# Substitutions in a minibinder designed against an OmpA family protein

The binder covers a surface formed by helices and an adjacent strand of an OmpA family protein from Varunaivibrio sulfuroxidans. Arginine side chains give this surface a positive character, with leucines and small residues lying among them. All structures and outcomes described here come from computation, and none has been measured experimentally.

Target sequence: MQVLFPPEQTKIPDDALNALGTLAQRMKGNDALRLQLLAYAGGADLNASKARRLSLSRALSVRSHLIQSGVRSTRIDVRALGDKSSKGDPNRVDITIVER

Starting binder, 69 residues: SKEDLEEMKNEVLDVHNDIQDKKIANRDAKAEILNLLQEAAMAVMAKDPDLEKAKSYFSQAMELYKKNA

A model of the two together, with the target as the first chain:
Amino acid sequence: MQVLFPPEQTKIPDDALNALGTLAQRMKGNDALRLQLLAYAGGADLNASKARRLSLSRALSVRSHLIQSGVRSTRIDVRALGDKSSKGDPNRVDITIVER
Amino acid sequence: SKEDLEEMKNEVLDVHNDIQDKKIANRDAKAEILNLLQEAAMAVMAKDPDLEKAKSYFSQAMELYKKNA
């Protein structure tokens, strides 16, 4: 699952909220699951340091929403990867469900 | 100060990345260390940053890391 962000923004787009809500319900129904959030940021005016910080802010926004939806914080791992995206949209958070 | 907040943001980011790649045998401890660092990041990156809370979470993470490294 991916959450796409407009350039330089950290607000979760409205079109992702339903999918995140469904994900949170799945997490609440199965305690064996964990989430890995891999966040990226890119743009012509972003150096590596700014890109890492923007990517972290995006991941934390998604994490905060999932916590508000009832997912325990210890079940969510965040990795801020900045401008290190090799494929896909450089302005995104990838969400992977993994088992303990 | 603004400089202190930026230093904490950078340090939390750097340490989180480093620990993510570490081999820590106790997986529950690793998850808790990373969660504490994520809470520190939340505190300094909030619209109304709380540097004291961020420092507290960061110290807790480092103490737990020392015990499990």
């Amino acid at each position: 699952m991916q959450v796409l962000f407009p350039p330089e923004q950290t607000k979760i787009p409205d079109d992702a909220l339903n999918a995140l809500g469904t994900l949170a319900q799945r997490m609440k129904g199965n305690d064996a699951l964990r989430l890995q959030l891999l966040a990226y940021a890119g743009g012509a005016d972003l150096n590596a340091s700014k890109a890492r910080r923007l990517s972290l802010s995006r991941a934390l926004s998604v994490r905060s929403h999932l916590i508000q939806s009832g997912v325990r914080s210890t079940r969510i791992d965040v990795r801020a990867l900045g401008d290190k995206s090799s494929k896909g949209d450089p302005n995104r958070v990838d969400i992977t469900i993994v088992e303990r | 100060s603004k400089e202190d907040l930026e230093e904490m943001k950078n340090e939390v980011l750097d340490v989180h990345n480093d620990i993510q790649d570490k081999k820590i045998a106790n997986r529950d401890a690793k998850a808790e260390i990373l969660n504490l660092l994520q809470e520190a990041a939340m505190a300094v990156m909030a619209k109304d940053p709380d540097l004291e809370k961020a420092k507290s979470y960061f110290s807790q993470a480092m103490e737990l890391y020392k015990k499990n490294a």

In the starting model, binder helix 1 and the following loop face target Arg52, Arg53, Leu56 and Arg79. Binder helix 2 faces target Leu56, Leu60, Arg63, Ser73 and Val78. Each mutant is compared with its parent, the best design at that point, and substitutions are carried forward only where stated.

## Q38H

Variant Q38H is predicted to bind about as well as the parent. In helix 2, histidine keeps the contacts of Gln38 with target Arg63 and Val78 and adds Leu60. The binder shifts, losing the salt bridges of its Glu6 and Asp21 while its Asp14, Asn17 and Gln20 make new contacts. These changes may offset one another.

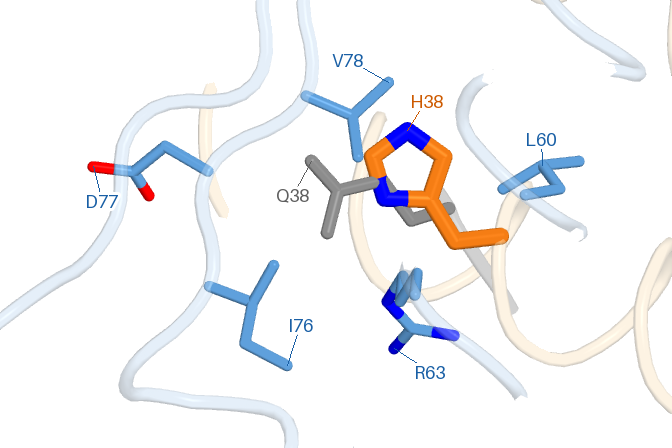
Q38H near target Leu60, Arg63 and Val78, with the old side chain gray, the new one orange and target residues blue. In every panel, a dashed line is a polar contact in that particular model; some don't hold up in repeat predictions, and the text doesn't count them.

## Q38K

Upon Q38K, the complex is predicted to form less readily. The mutant cannot be placed reliably on the target, so its contacts are unknown. Lysine puts a positive charge where neutral glutamine lay against target Arg63, making repulsion a plausible cause.

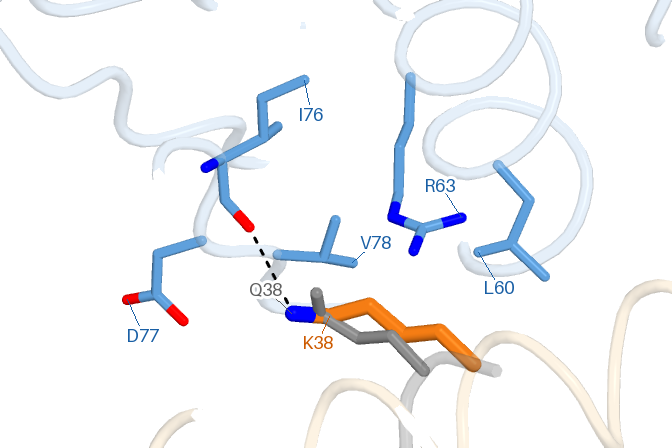
Q38K near target Leu60, Arg63 and Val78.

## L13K, D28G and E39Q

As a result of L13K, D28G and E39Q, much predicted affinity is lost, and no dependable binding mode emerges. Lys13 replaces a leucine that rested on target Arg52 and Leu56, while Gln39 removes the charge that paired with target Arg63. Gly28 replaces a residue without stable contacts but could loosen helix 2. Any of these might contribute.

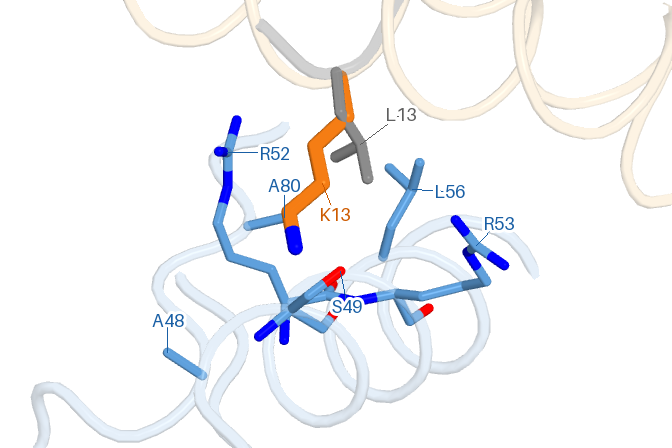
L13K near target Arg52, Arg53 and Leu56, with the mutant laid onto the parent's pose.

## D14E, A31G and N35G

The combination of D14E, A31G and N35G is predicted to destabilize the complex, leaving the binder's placement uncertain. Glu14 lengthens the acid that paired with target Arg52, and Gly35 removes the amide that hydrogen-bonded to target Arg63 and Ser73. Binder Ala31 had no stable contact, but glycines at 31 and 35 may weaken helix 2.

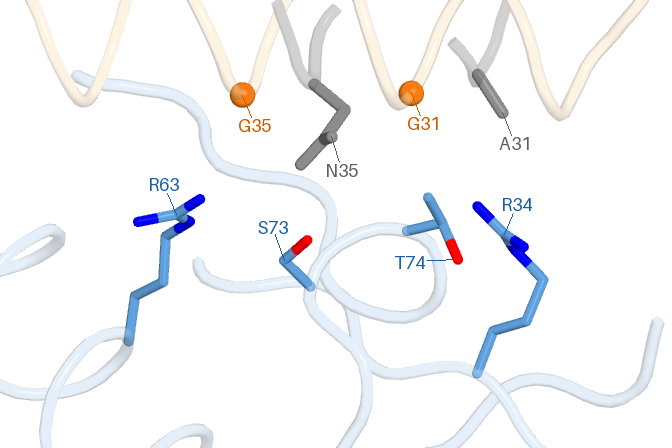
N35G and A31G near target Arg63, Ser73 and Thr74.

## N10Q, R27K, Q38T and M45L

The mutant carrying N10Q, R27K, Q38T and M45L is predicted to be a compromised binder. In the parent, Asn10 hydrogen-bonds to target Arg53, Arg27 grazes Arg100, Gln38 lies on Arg63 and Val78, and Met45 meets Leu56. The mutant's model is too uncertain to show which of these contacts survive.

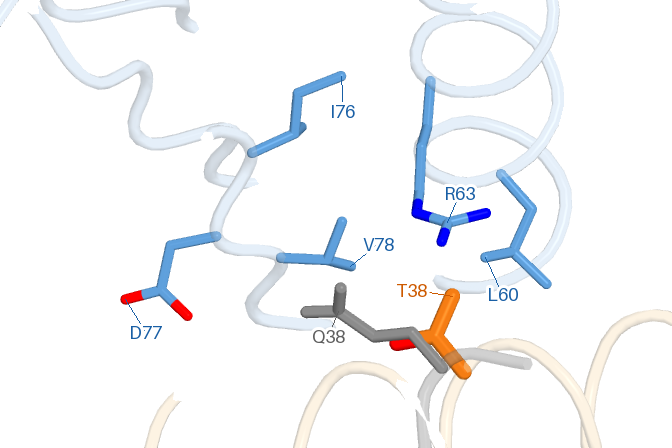
Q38T near target Leu60, Arg63 and Val78.

## D14N, R27Y and D28E

With D14N, R27Y and D28E, the complex is expected to form about as readily as before. Neutral Asn14 gives up the salt bridge to target Arg52, suggesting that this pair is dispensable here. Binder position 27 trades a glancing contact with target Arg100 for one with Arg34, and position 28 still has no stable partner.

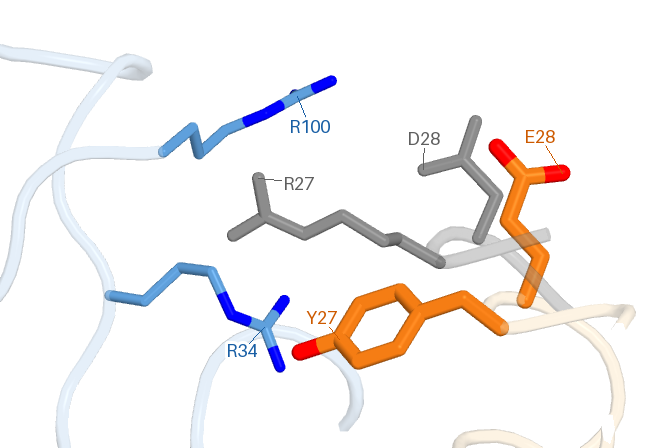
R27Y and D28E near target Arg34 and Arg100.

## D21S

As a result of D21S, predicted affinity is essentially neither gained nor lost. Serine in the binder's loop loses the salt bridge to target Arg79 and finds no replacement. Water competes for exposed charges, which may explain why this pair adds so little.

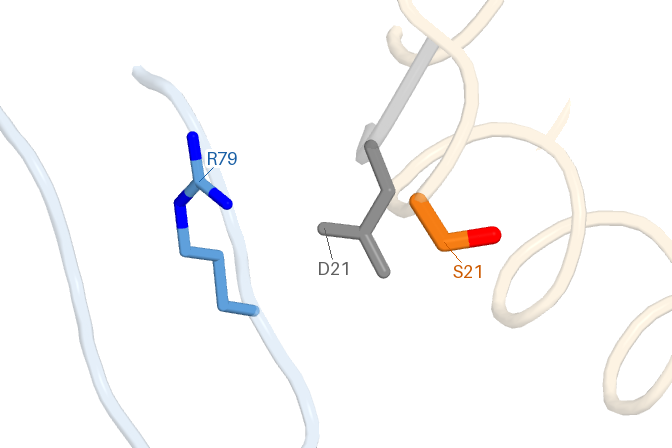
D21S near target Arg79.

## Q20S

Q20S leaves the modelled stability of the complex about the same. Serine in helix 1 rests against target Arg79 as glutamine did, so the longer side chain appears unnecessary in this parent.

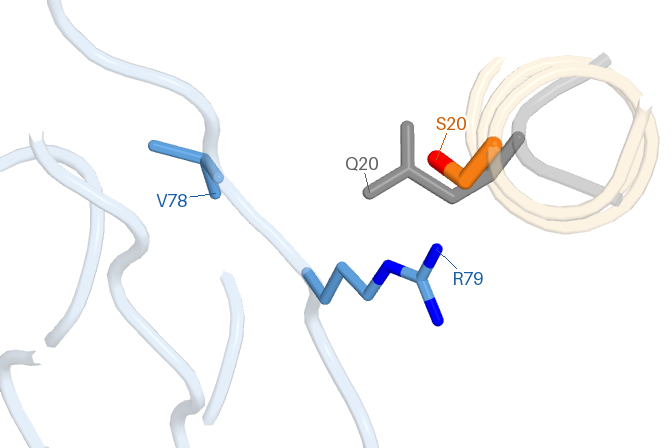
Q20S near target Val78 and Arg79.

## N17F

Variant N17F is predicted to be a greatly improved binder. Asn17 in helix 1 only brushed target Arg52 and Ala80, whereas phenylalanine packs against both. The ring probably buries nonpolar surface on the alanine and the arginine's hydrocarbon stem. The binder also shifts: at target Arg53, the Glu6 salt bridge and Asn10 hydrogen bond give way to an Asp14 salt bridge and packing by Asn10 and Leu13. This mutant becomes the parent.

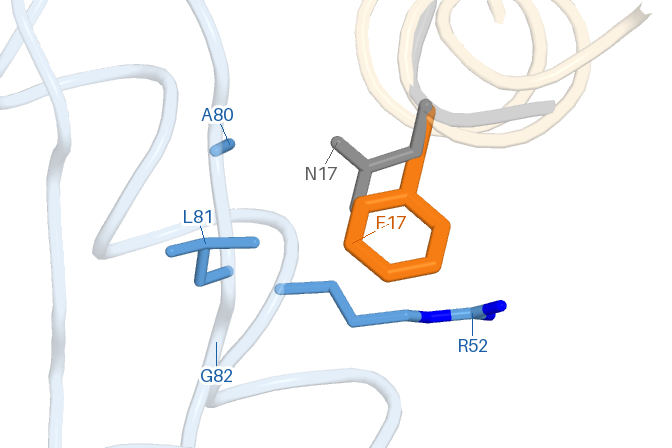
N17F near target Arg52 and Ala80, with the old binder laid onto the new pose.

## Q20W

Upon Q20W, the complex is predicted to form far less readily. In the current parent, Gln20 lies against target Arg79 and hydrogen-bonds to the backbone of Ala80. Tryptophan contacts target Gln36 and Arg79 but loses that bond, and binder Leu13 leaves target Arg53. New hydrogen bonds from binder Asn10 and Asn35 do not compensate. Since serine was tolerated earlier, the bulk of the ring may matter more than the missing amide.

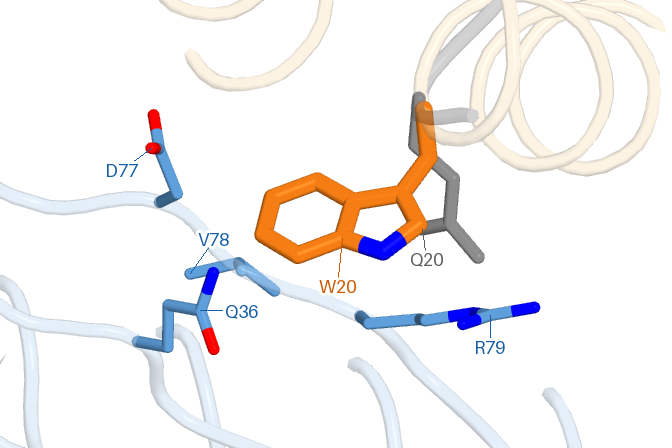
Q20W near target Gln36 and Arg79, with the old binder laid onto the new pose.

## D14E, N35F and M45F

With D14E, N35F and M45F, predicted affinity falls sharply. Glu14 loses the salt bridge to target Arg53, and Phe45 loses methionine's contact with Ser57. Phe35 lies on target Arg63 and Ser73 but cannot keep asparagine's hydrogen bond to Arg63. The binder moves, and its Asn10 and Leu13 stop packing against target Arg53 and Leu56, respectively. No single substitution can be blamed.

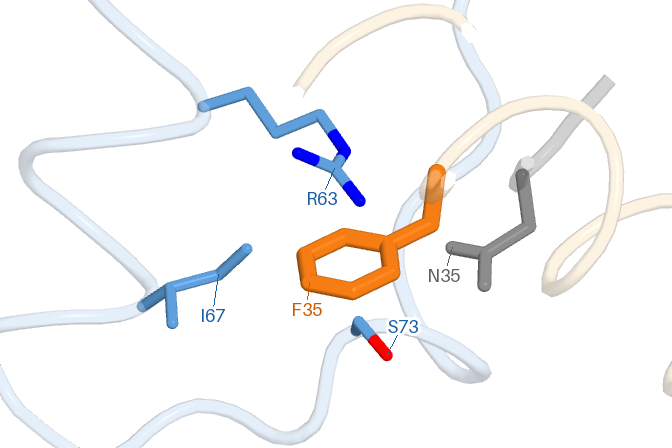
N35F near target Arg63 and Ser73.

## V15A, N35R and E39D

Together, V15A, N35R and E39D are predicted to stabilize the complex. Arg35 exchanges a hydrogen bond to target Arg63 for packing against Thr74, and the shorter Asp39 preserves the salt bridge to Arg63. Binder position 15 has no stable contact before or after. Arginine's long reach may help, although its effect is not isolated. All three substitutions are carried forward.

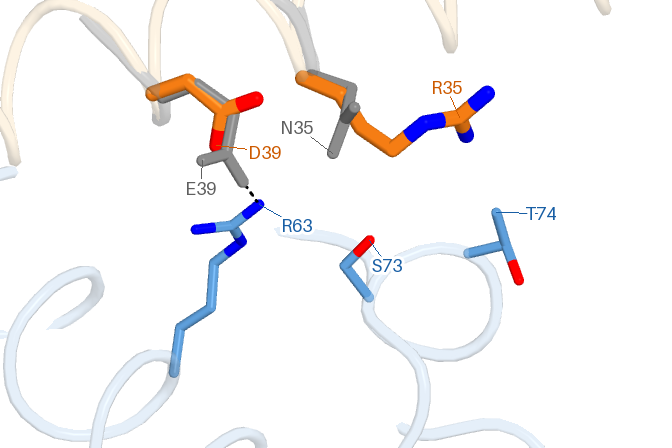
N35R and E39D near target Arg63, Ser73 and Thr74.

## L13M

Variant L13M behaves in the prediction as an improved binder. Methionine contacts target Arg53 and Leu56, as leucine did. Nearby, binder Phe17 gains contacts with both residues, while Gln20 stops packing against target Ala80. The flexible, unbranched methionine may let the ring settle more closely. Met13 is retained.

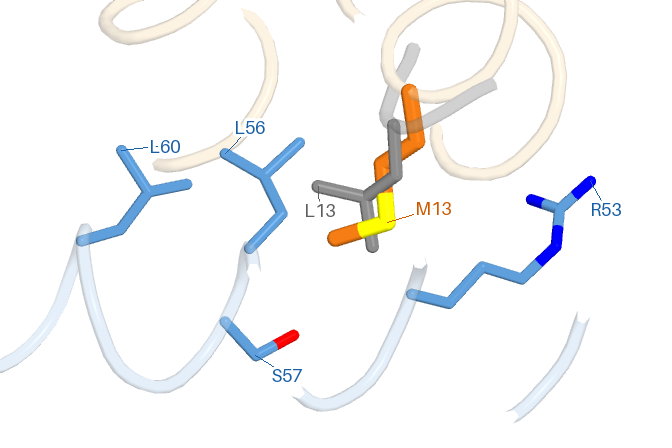
L13M near target Arg53 and Leu56.

## K9L, N10G, E11K and M42T

Upon K9L, N10G, E11K and M42T, the complex is predicted to form more readily. Gly10 gives up asparagine's hydrogen bond and packing with target Arg53. Thr42 only skims target Leu60, Arg63 and Ser64, where methionine lay firmly on Leu60 and Ser64. Binder positions 9 and 11 make no stable contact in either form. The contacts do not explain the gain. This mutant is the new parent.

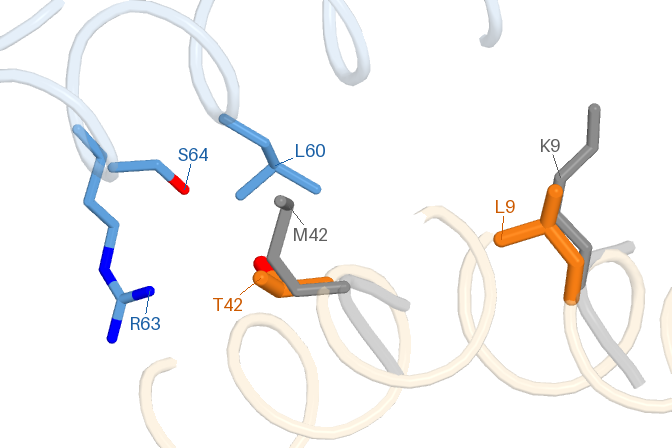
M42T and K9L, with target Leu60, Arg63 and Ser64.

## H16S, D21N, A41E and T42R

As a result of H16S, D21N, A41E and T42R, a large loss of affinity is predicted. The binder adopts a different pose. Ser16 loses histidine's contact with target Leu56, and Asn21 exchanges the Arg79 salt bridge for a faint contact with Gln36. Glu41 pairs with target Arg63, whereas alanine grazed Leu60, and Arg42 finds no stable partner. Lost nonpolar contact and new charges near Leu60 are possible causes.

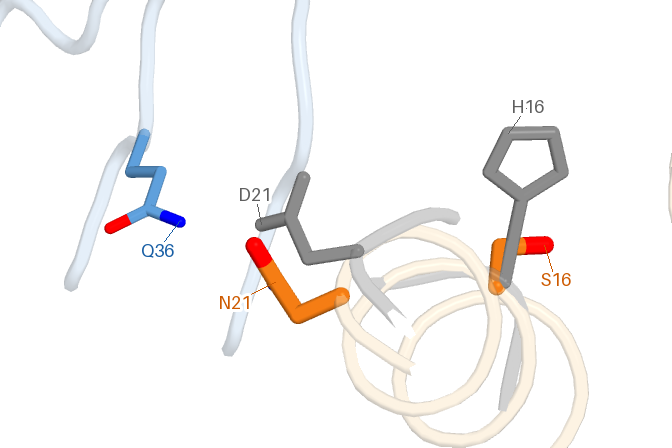
D21N and H16S with target Gln36, the old binder being laid onto the new pose.

## D14E, F17L, D21N and R35Y

The set D14E, F17L, D21N and R35Y is predicted to destabilize the complex severely. Leu17 keeps target Arg52, Arg53 and Leu56 but no longer reaches Ala80. Glu14 still pairs with target Arg53, and Asn21 replaces the Arg79 salt bridge with a hydrogen bond. Tyr35 leaves target Ser73 and Thr74 to hydrogen-bond with Arg34 and Asp77. Given the effect of N17F alone, loss of the ring is a likely contributor.

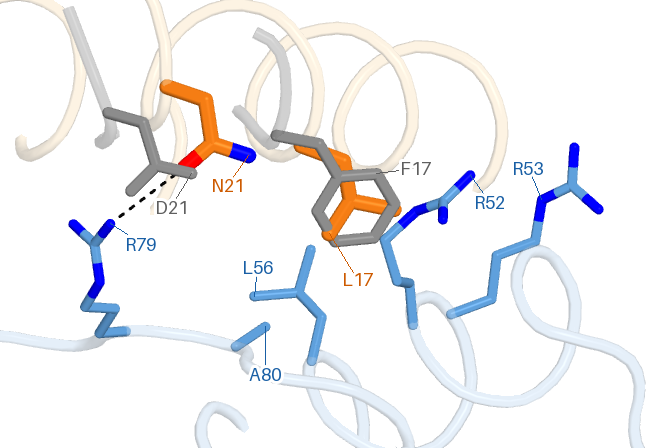
F17L and D21N near target Arg52, Leu56, Arg79 and Ala80.

## L9V, R35T, Q38A and D39E

The mutant carrying L9V, R35T, Q38A and D39E is predicted to be a badly compromised binder. Ala38 still touches target Arg63 but loses the hydrogen bond to it and the contacts with Leu60 and Val78. Thr35 barely reaches target Ser73 and Thr74, Glu39 keeps the Arg63 salt bridge, and Val9 brushes Arg53. Binder Met13, Phe17 and Met45 also lose contacts, suggesting that shorter side chains on helix 2 may loosen the wider interface.

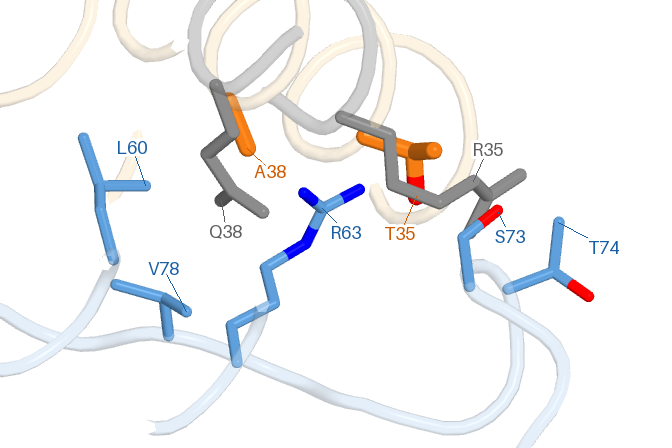
Q38A and R35T near target Leu60, Arg63, Thr74 and Val78.

## M13L, F17I and D21E

With M13L, F17I and D21E, the complex is expected to form much less readily. Leu13 loses target Arg53, and Ile17 loses Leu56 and Ala80. Glu21 forms salt bridges with both Arg52 and Arg79 of the target, while binder Arg35 leaves Ser73. The added charge pairing apparently cannot make up for reduced packing along helix 1.

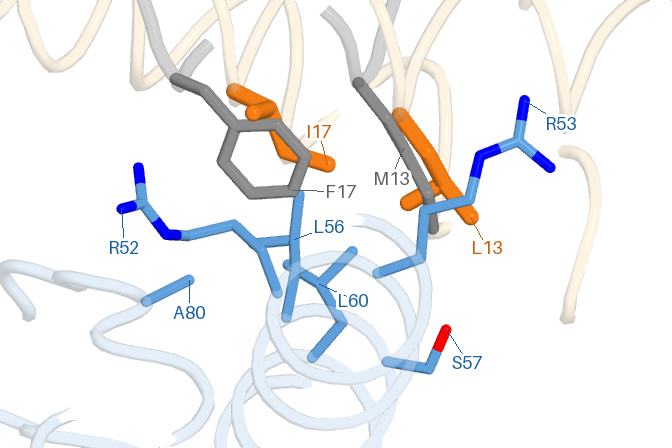
F17I and M13L near target Arg52, Arg53, Leu56 and Ala80.

## Final design

The best design carries K9L, N10G, E11K, L13M, V15A, N17F, N35R, E39D and M42T. It is predicted to bind far better than the starting design, and its interface is modelled with confidence.

Final sequence: SKEDLEEMLGKVMDAHFDIQDKKIANRDAKAEILRLLQDAATAVMAKDPDLEKAKSYFSQAMELYKKNA

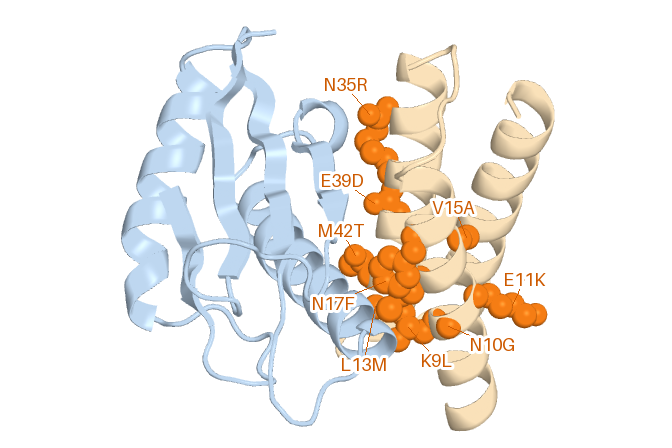
The final complex, with the target pale blue, the binder pale orange and side chains that differ from the start as orange spheres.

## What the target wants from a binder

The predictions favor close packing of binder helix 1 against target Arg52, Arg53, Leu56 and Ala80. Phenylalanine at binder position 17 and methionine at 13 have the clearest support, since each helps as a single substitution. His16 adds contact with target Leu56, and Gln20 bonds to the Ala80 backbone.

On helix 2, the favored design has Arg35 against target Ser73 and Thr74, an acid at 39 paired with Arg63, and Met45 against Ser57. Position 38 suits a neutral polar side chain, glutamine or histidine, long enough to span target Leu60, Arg63 and Val78. The support for positions 16, 35, 39 and 45 comes only from combined substitutions.

Binder Asp14 and Asp21 pair with target Arg53 and Arg79, but either acid can be replaced in the starting design with little predicted cost. The predictions disfavor lysine at 38 and tryptophan at 20 and, less certainly, lysine at 13 and leucine or isoleucine at 17. Despite the target's many arginines, they do not favor trading packing for extra salt bridges.